User: What is the target, and where does the binder sit on it?

Expert: It is a CoA-binding protein from Bacteroidota. The binder, an antibody Fv, sits against a patch made mostly of helices and loops. Every structure and binding outcome here is computed, not measured.

User: These are the sequences.

Target: MRESKRTLVIGATPKPERYAYMATEMLHDFGHEVIPYGIKKGAIGEFTILNEWPTDDNFDTITLYINPNIQENFYDRILALKPNRIIFNPGTENLVLTKMAQSQNIVTLEACTLVLLRTNQY

Starting Fv: VH: QVQLVESGGGVVQPGRSLRLSCAASGFTFSKYGMHWVRQAPGKGLEWVAVIFVVKNIKYSVDSVKGRFTISRDNSKNTLFLQMNSLRAEDTAVYYCAKDLEASSLYKYMDVWGQGTTVTVSS VL: QSVLTQPPSVSAAPGQKVTISCSGSSSLFDTGFVSWYQQLPGTAPKLLIYDVSKRPSGIPDRFSGSKSGTSTTLGITGLQTGDEADYYCGTLDLITADLVFGGGTKLTVL

Predicted complex (target, then binder):
Amino acid sequence: MRESKRTLVIGATPKPERYAYMATEMLHDFGHEVIPYGIKKGAIGEFTILNEWPTDDNFDTITLYINPNIQENFYDRILALKPNRIIFNPGTENLVLTKMAQSQNIVTLEACTLVLLRTNQY
Amino acid sequence: QVQLVESGGGVVQPGRSLRLSCAASGFTFSKYGMHWVRQAPGKGLEWVAVIFVVKNIKYSVDSVKGRFTISRDNSKNTLFLQMNSLRAEDTAVYYCAKDLEASSLYKYMDVWGQGTTVTVSS
Amino acid sequence: QSVLTQPPSVSAAPGQKVTISCSGSSSLFDTGFVSWYQQLPGTAPKLLIYDVSKRPSGIPDRFSGSKSGTSTTLGITGLQTGDEADYYCGTLDLITADLVFGGGTKLTVL
Repeated sequence: MRESKRTLVIGATPKPERYAYMATEMLHDFGHEVIPYGIKKGAIGEFTILNEWPTDDNFDTITLYINPNIQENFYDRILALKPNRIIFNPGTENLVLTKMAQSQNIVTLEACTLVLLRTNQY
Repeated sequence: QVQLVESGGGVVQPGRSLRLSCAASGFTFSKYGMHWVRQAPGKGLEWVAVIFVVKNIKYSVDSVKGRFTISRDNSKNTLFLQMNSLRAEDTAVYYCAKDLEASSLYKYMDVWGQGTTVTVSS
Repeated sequence: QSVLTQPPSVSAAPGQKVTISCSGSSSLFDTGFVSWYQQLPGTAPKLLIYDVSKRPSGIPDRFSGSKSGTSTTLGITGLQTGDEADYYCGTLDLITADLVFGGGTKLTVL
């Protein structure tokens, strides 16, 4: 049984055809505590999408479903959460944020959250 | 020159086992993910399994889960496929292949072996 | 049944151009993790195109790849009799984590 990794999903949406929606559900189904965050209001199954930035959390992992341009608005806030790991899903790769995170000893990974979960690499 | 050579194929009855081997040379074997792909007579390619650089991280197609086990011995530059409970539909040429990239996303197979034939018939 | 659909065969004369299509759901092509493999008769497959349009070393530029919406296309110009082969498209399905191949297209050069 795998240890739960408390995960913030940035770019959550109530649209079930989107990868962030699928990732939220799959993280939960695989036994991880998941917090979906985004600007869109709604729910992903039982999870209400958080619209205000979390400030007091010990996230193990932040997984990104927002493009690099949108990420620019989040650099300081993401780093202030001090996650152990940031996952850049396909289309979200960002060298600037990667270098900033690495300078603070945060692990960065260019990967797909769904594939990591299914292959037991999460 | 990168080279992969499969062996261990043969004719077996349903329910029996076979172990395929793939000898690798010409590259740093331990740095790359490795695949098995099969091709039934007169049919197309079917991906079977992948093993990552960490030998206990592996994934396979549903039709062989629980029956086939991919493994590797990095000290001997050898990839294995243990095939148990063989069925007639497992009859195929089995290829080993090297992943192009050393990443968590296994996408492309740049070097293939010549294949070894497995025939499952009563 | 492959989730990636290719025509079963195509043909053209030497020196001509041919295209081979590969189609599937939009979720299979959103990432751009598209590859093409050539399998000459009696031989193992060979990687021909990766990352939609990139060629490995040793693959001539008369082989090309492109993607549009729910399909990807392999283009071959200046056809040679040695191009007669089966051609497979491939992608990583990010939902299932399976590598998936099309059913293959037999190219005949006449």

How do they meet?

Expert: H: and L: mark the binder's heavy and light chains, and target residues have no prefix. Numbering is sequential along each chain rather than by an antibody scheme. The heavy chain's loops lie against Val115, Arg118, Thr119 and Gln121, while the light chain's reach Tyr19, Met22, Pro90, Cys112, Val115 and Arg118.

User: H:Ser104 in CDR-H3 grazes Leu109, Ala111, Leu116 and Gln121, and L:Thr96 in CDR-L3 grazes Arg118. How does H:Ser104Pro with L:Thr96Ile rank against the start?

Expert: Far below it in predicted binding, with no reliable pose. Proline may distort the loop, or isoleucine may crowd its neighbours, but their effects cannot be separated.

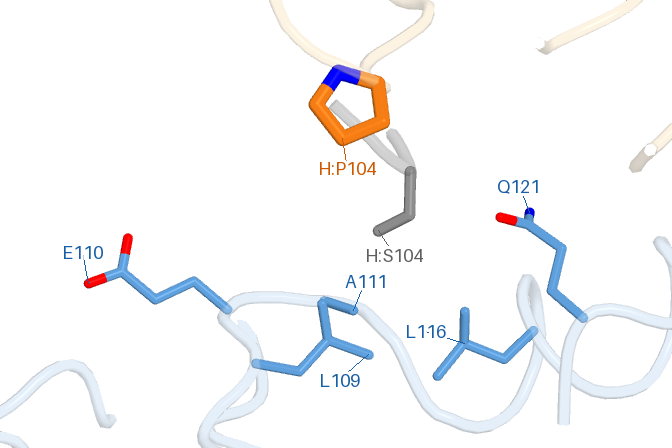
H:Ser104Pro laid onto the earlier pose, with the old side chain gray, the new one orange, and target residues including Leu109, Ala111, Leu116 and Gln121 blue. In every panel, a dashed line is a polar contact in that particular model; the discussion ignores those that don't recur across predictions.

User: L:Leu94 in CDR-L3 rests against Tyr19 and Cys112. Is L:Leu94Phe predicted to strengthen or weaken binding?

Expert: To weaken it greatly. The binder's placement becomes uncertain. Phenylalanine is still hydrophobic, so its larger, rigid ring probably fits poorly.

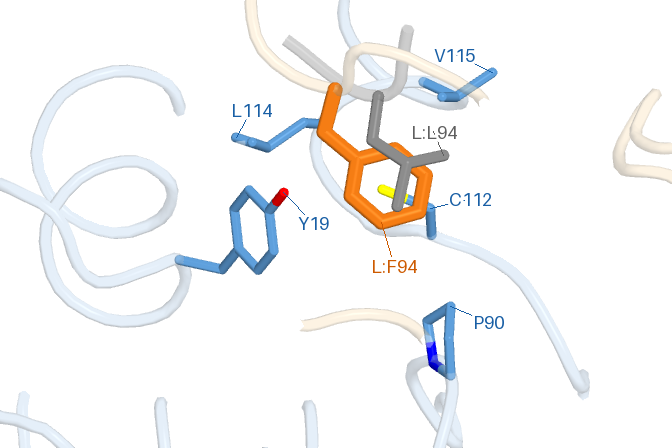
L:Leu94Phe with target residues Tyr19, Pro90, Cys112, Leu114 and Val115.

User: Give me a call on L:Leu94Asp, at that same Tyr19 and Cys112 contact: keep, cut, or indifferent?

Expert: Cut; predicted binding worsens sharply, again without a dependable pose. Burying a charge there is probably costly. Both replacements suggest a preference for a nonpolar side chain of leucine's size.

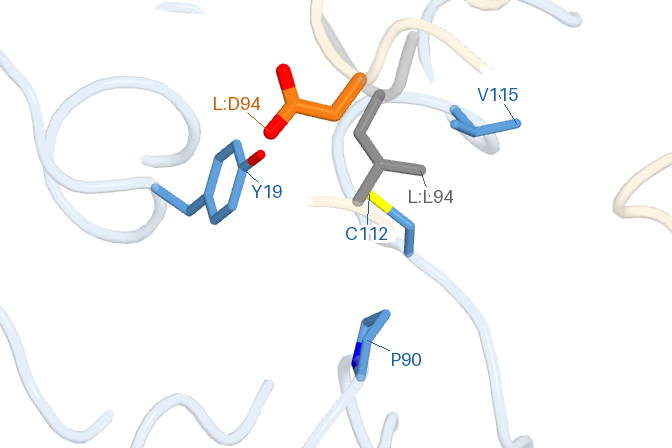
L:Leu94Asp laid onto the earlier pose, beside target residues Tyr19, Pro90, Cys112 and Val115.

User: L:Thr31 in CDR-L1 only brushes Tyr19. True or false: L:Thr31Phe would boost affinity.

Expert: True, predicted affinity rises greatly, making this the best design so far. The ring lies against Tyr19, Pro90 and Gly91. A tyrosine, a proline and glycine's exposed backbone all suit a flat aromatic face, which likely covers surface that threonine cannot reach.

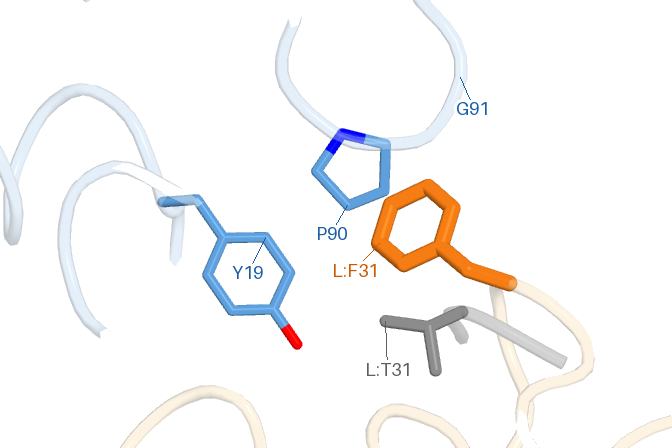
L:Thr31Phe with target residues Tyr19, Pro90 and Gly91.

User: In that design, L:Ser27 in CDR-L1 skims Tyr19, and L:Ala97 in CDR-L3 sits against Val115 and Arg118. Does L:Ser27Gly with L:Ala97Ile make a weaker binder?

Expert: Yes, a much weaker one is predicted, with no trustworthy pose. Isoleucine may be too bulky against the helix, or glycine may loosen CDR-L1; either could be responsible.

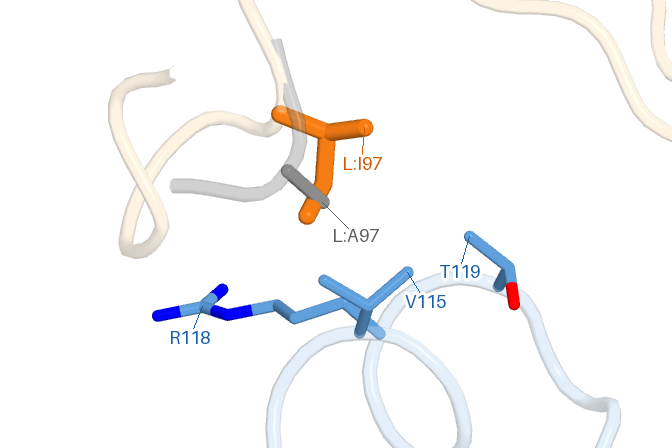
L:Ala97Ile with target residues Val115, Arg118 and Thr119.

User: L:Phe31 covers Tyr19, Pro90 and Gly91, while L:Leu92 in CDR-L3 has no consistent target contact. Where does L:Phe31Pro with L:Leu92Val rank?

Expert: Far below the best design so far in predicted binding. No clear pose emerges. Losing the aromatic ring is a plausible cause, though valine could also disturb CDR-L3's shape.

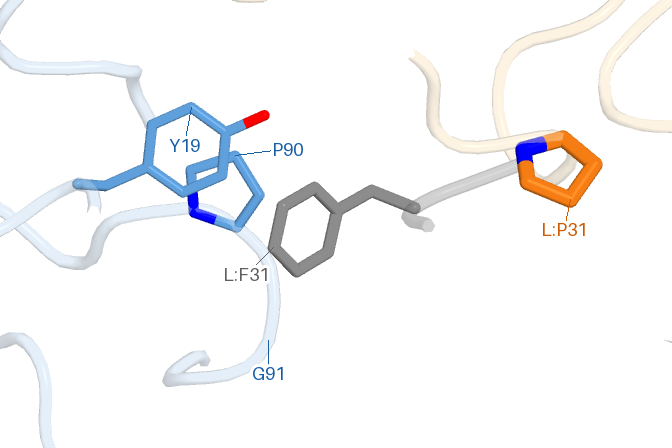
L:Phe31Pro laid onto the earlier pose, beside target residues Tyr19, Pro90 and Gly91.

User: H:Ile57 in CDR-H2 leans on Gln121. Does H:Ile57Asn strengthen or weaken binding?

Expert: It is predicted to strengthen it, and the change carries forward. Asparagine still meets Gln121, and neighbouring H:Asn56 gains a backbone hydrogen bond to Asn120. A polar side chain probably suits this amide-rich target loop better.

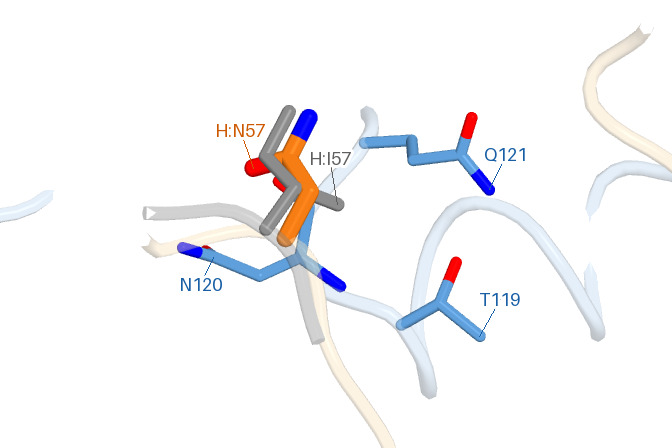
H:Ile57Asn with target residues Thr119, Asn120 and Gln121.

User: H:Tyr106 in CDR-H3 presses on Val115 and Thr119. Your call on H:Tyr106Trp: keep, cut, or indifferent?

Expert: Cut; modelled binding is far worse. Tryptophan retains both contacts, and H:Leu105 picks up Ala111. However, the H:Asn56 bond to Asn120 disappears, H:Asn57 leaves Gln121, and L:Ile95 leaves Tyr19. The larger ring may shift the whole binder, costing contacts on both chains.

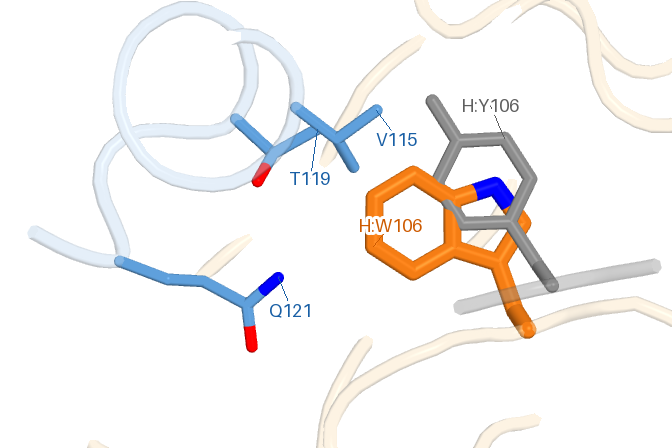
H:Tyr106Trp with target residues Val115, Thr119 and Gln121.

User: H:Tyr59 in CDR-H2 lies along Arg118 and Thr119. True or false: H:Tyr59Ile would boost affinity.

Expert: False; predicted affinity goes down, so tyrosine stays. Isoleucine touches the same residues, but L:Ile95 loses Tyr19. A flat ring probably fits along the arginine better than a branched side chain does.

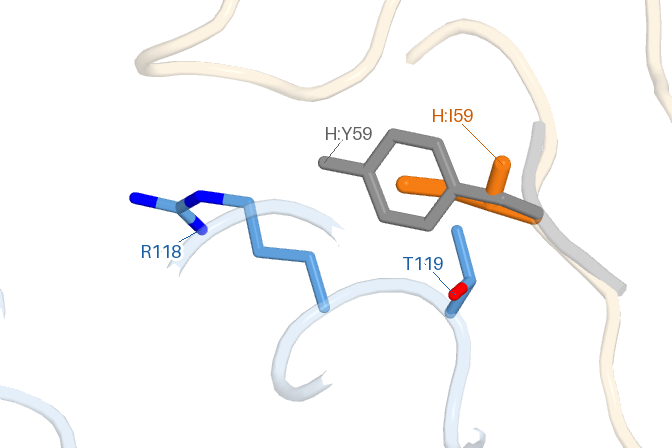
H:Tyr59Ile with target residues Arg118 and Thr119.

User: L:Phe31Met replaces the ring lying on Tyr19, Pro90 and Gly91. Might that make a weaker binder?

Expert: Yes, far weaker in the prediction. Methionine reaches Tyr19 and Pro90 but misses Gly91, and L:Asp30 loses its hydrogen bond to Tyr19, although H:Leu105 gains Ala111. A flexible hydrophobic chain seems a poor substitute for a rigid aromatic face.

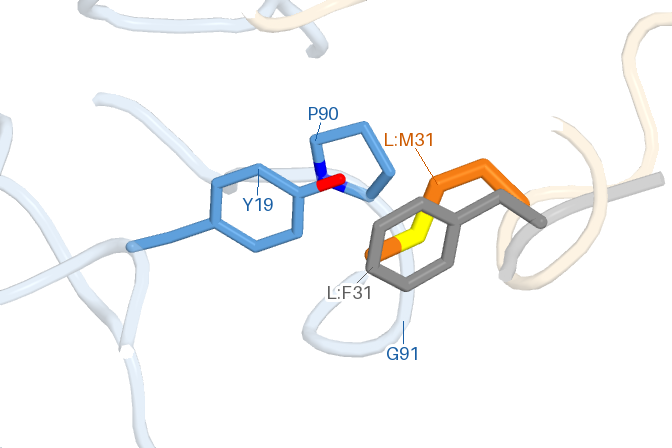
L:Phe31Met with target residues Tyr19, Pro90 and Gly91.

User: H:Tyr106 contacts Val115 and Thr119, and in the best design so far L:Ser27 makes a backbone hydrogen bond to Tyr19. How does H:Tyr106Arg with L:Ser27Lys rank?

Expert: Below that design in computed binding. The arginine only grazes Glu110, and H:Leu105 loses Val115. The lysine keeps the Tyr19 bond and adds one to Glu17's backbone. H:Asn57 trades Gln121 for packing and hydrogen bonds with Asn120, while H:Asn56 loses its own bond there. Lost packing against the helix may outweigh the new polar contacts, but neither change is tested alone.

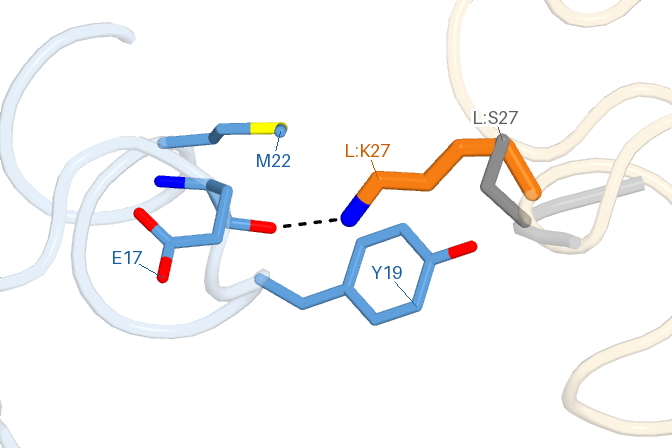
L:Ser27Lys with target residues Glu17, Tyr19 and Met22.

User: H:Phe52 in CDR-H2 rests on Thr119 and Gln121, and L:Asp30 in CDR-L1 hydrogen-bonds to Tyr19. Does H:Phe52Leu with L:Asp30Glu strengthen or weaken binding?

Expert: The pair is predicted to strengthen it, and both join the best design so far. Leucine keeps only Gln121, glutamate hardly reaches Tyr19, and L:Leu94 regains the Tyr19 contact it has in the starting design. These contacts do not readily explain the gain, and neither change can take the credit alone.

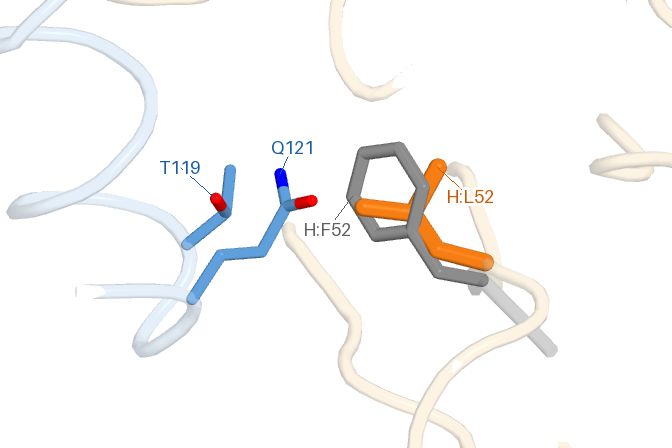
H:Phe52Leu with target residues Thr119 and Gln121.

User: L:Phe31 still spans Tyr19, Pro90 and Gly91. Keep, cut, or indifferent on L:Phe31Ile?

Expert: Cut; predicted binding worsens. Isoleucine holds only Pro90, probably because it lacks the reach and flat face to bridge the patch.

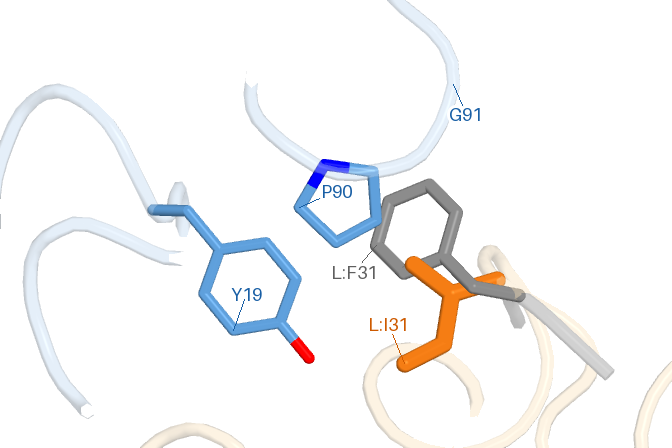
L:Phe31Ile with target residues Tyr19, Pro90 and Gly91.

User: L:Ile95 in CDR-L3 touches Tyr19 and Met22, and its backbone hydrogen-bonds to Arg118. True or false: L:Ile95Arg would boost affinity.

Expert: False; predicted affinity stays about level, and isoleucine remains. Arginine preserves the Met22 contact and the Arg118 bond, exchanging Tyr19 for a hydrogen bond to Glu17's backbone. The gain and loss may roughly cancel.

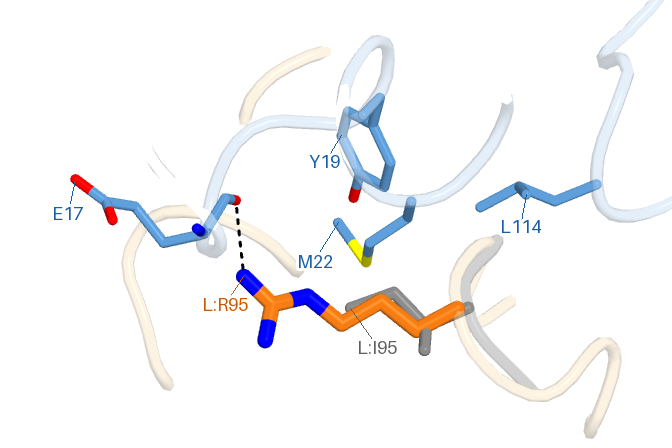
L:Ile95Arg with target residues Glu17, Tyr19, Met22 and Leu114.

User: Which design is best overall?

Expert: The one carrying H:Phe52Leu, H:Ile57Asn, L:Asp30Glu and L:Thr31Phe. Its predicted binding is far better than the start's, and its interface is modelled with confidence.

Final Fv: VH: QVQLVESGGGVVQPGRSLRLSCAASGFTFSKYGMHWVRQAPGKGLEWVAVILVVKNNKYSVDSVKGRFTISRDNSKNTLFLQMNSLRAEDTAVYYCAKDLEASSLYKYMDVWGQGTTVTVSS VL: QSVLTQPPSVSAAPGQKVTISCSGSSSLFEFGFVSWYQQLPGTAPKLLIYDVSKRPSGIPDRFSGSKSGTSTTLGITGLQTGDEADYYCGTLDLITADLVFGGGTKLTVL

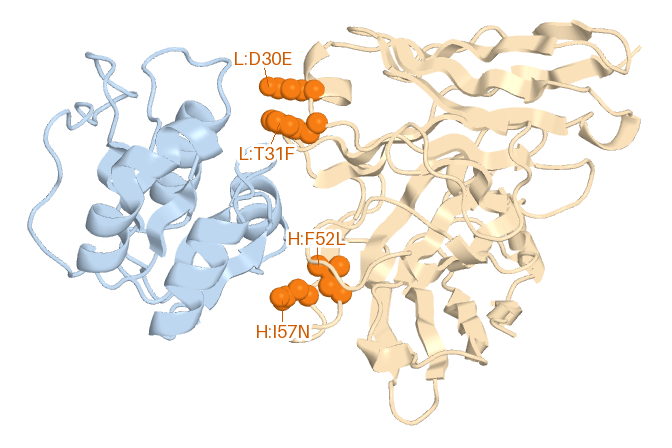
The whole final complex, with the target pale blue, the binder pale orange, and side chains that differ from the start as orange spheres.

User: What does this target want from a binder?

Expert: The predictions favor an aromatic ring at L:Phe31 across Tyr19, Pro90 and Gly91, with L:Phe33 also on Pro90 and the medium-sized, nonpolar L:Leu94 against Tyr19 and Cys112. Along the helix bearing Val115, Arg118 and Thr119, they favor the rings of H:Tyr59 and H:Tyr106, accompanied by H:Leu105 and the small L:Ala97. Beside Gln121 they favor polar H:Asn57, while H:Leu52 is supported only together with L:Glu30. L:Ile95 bonds to Arg118 through its backbone and tolerates arginine.

They argue against methionine or isoleucine in place of L:Phe31, phenylalanine or aspartate for L:Leu94, tryptophan for H:Tyr106, and isoleucine for H:Tyr59. Loop prolines, more bulk at L:Ala97 and arginine for H:Tyr106 also look risky, though that evidence comes only from paired changes.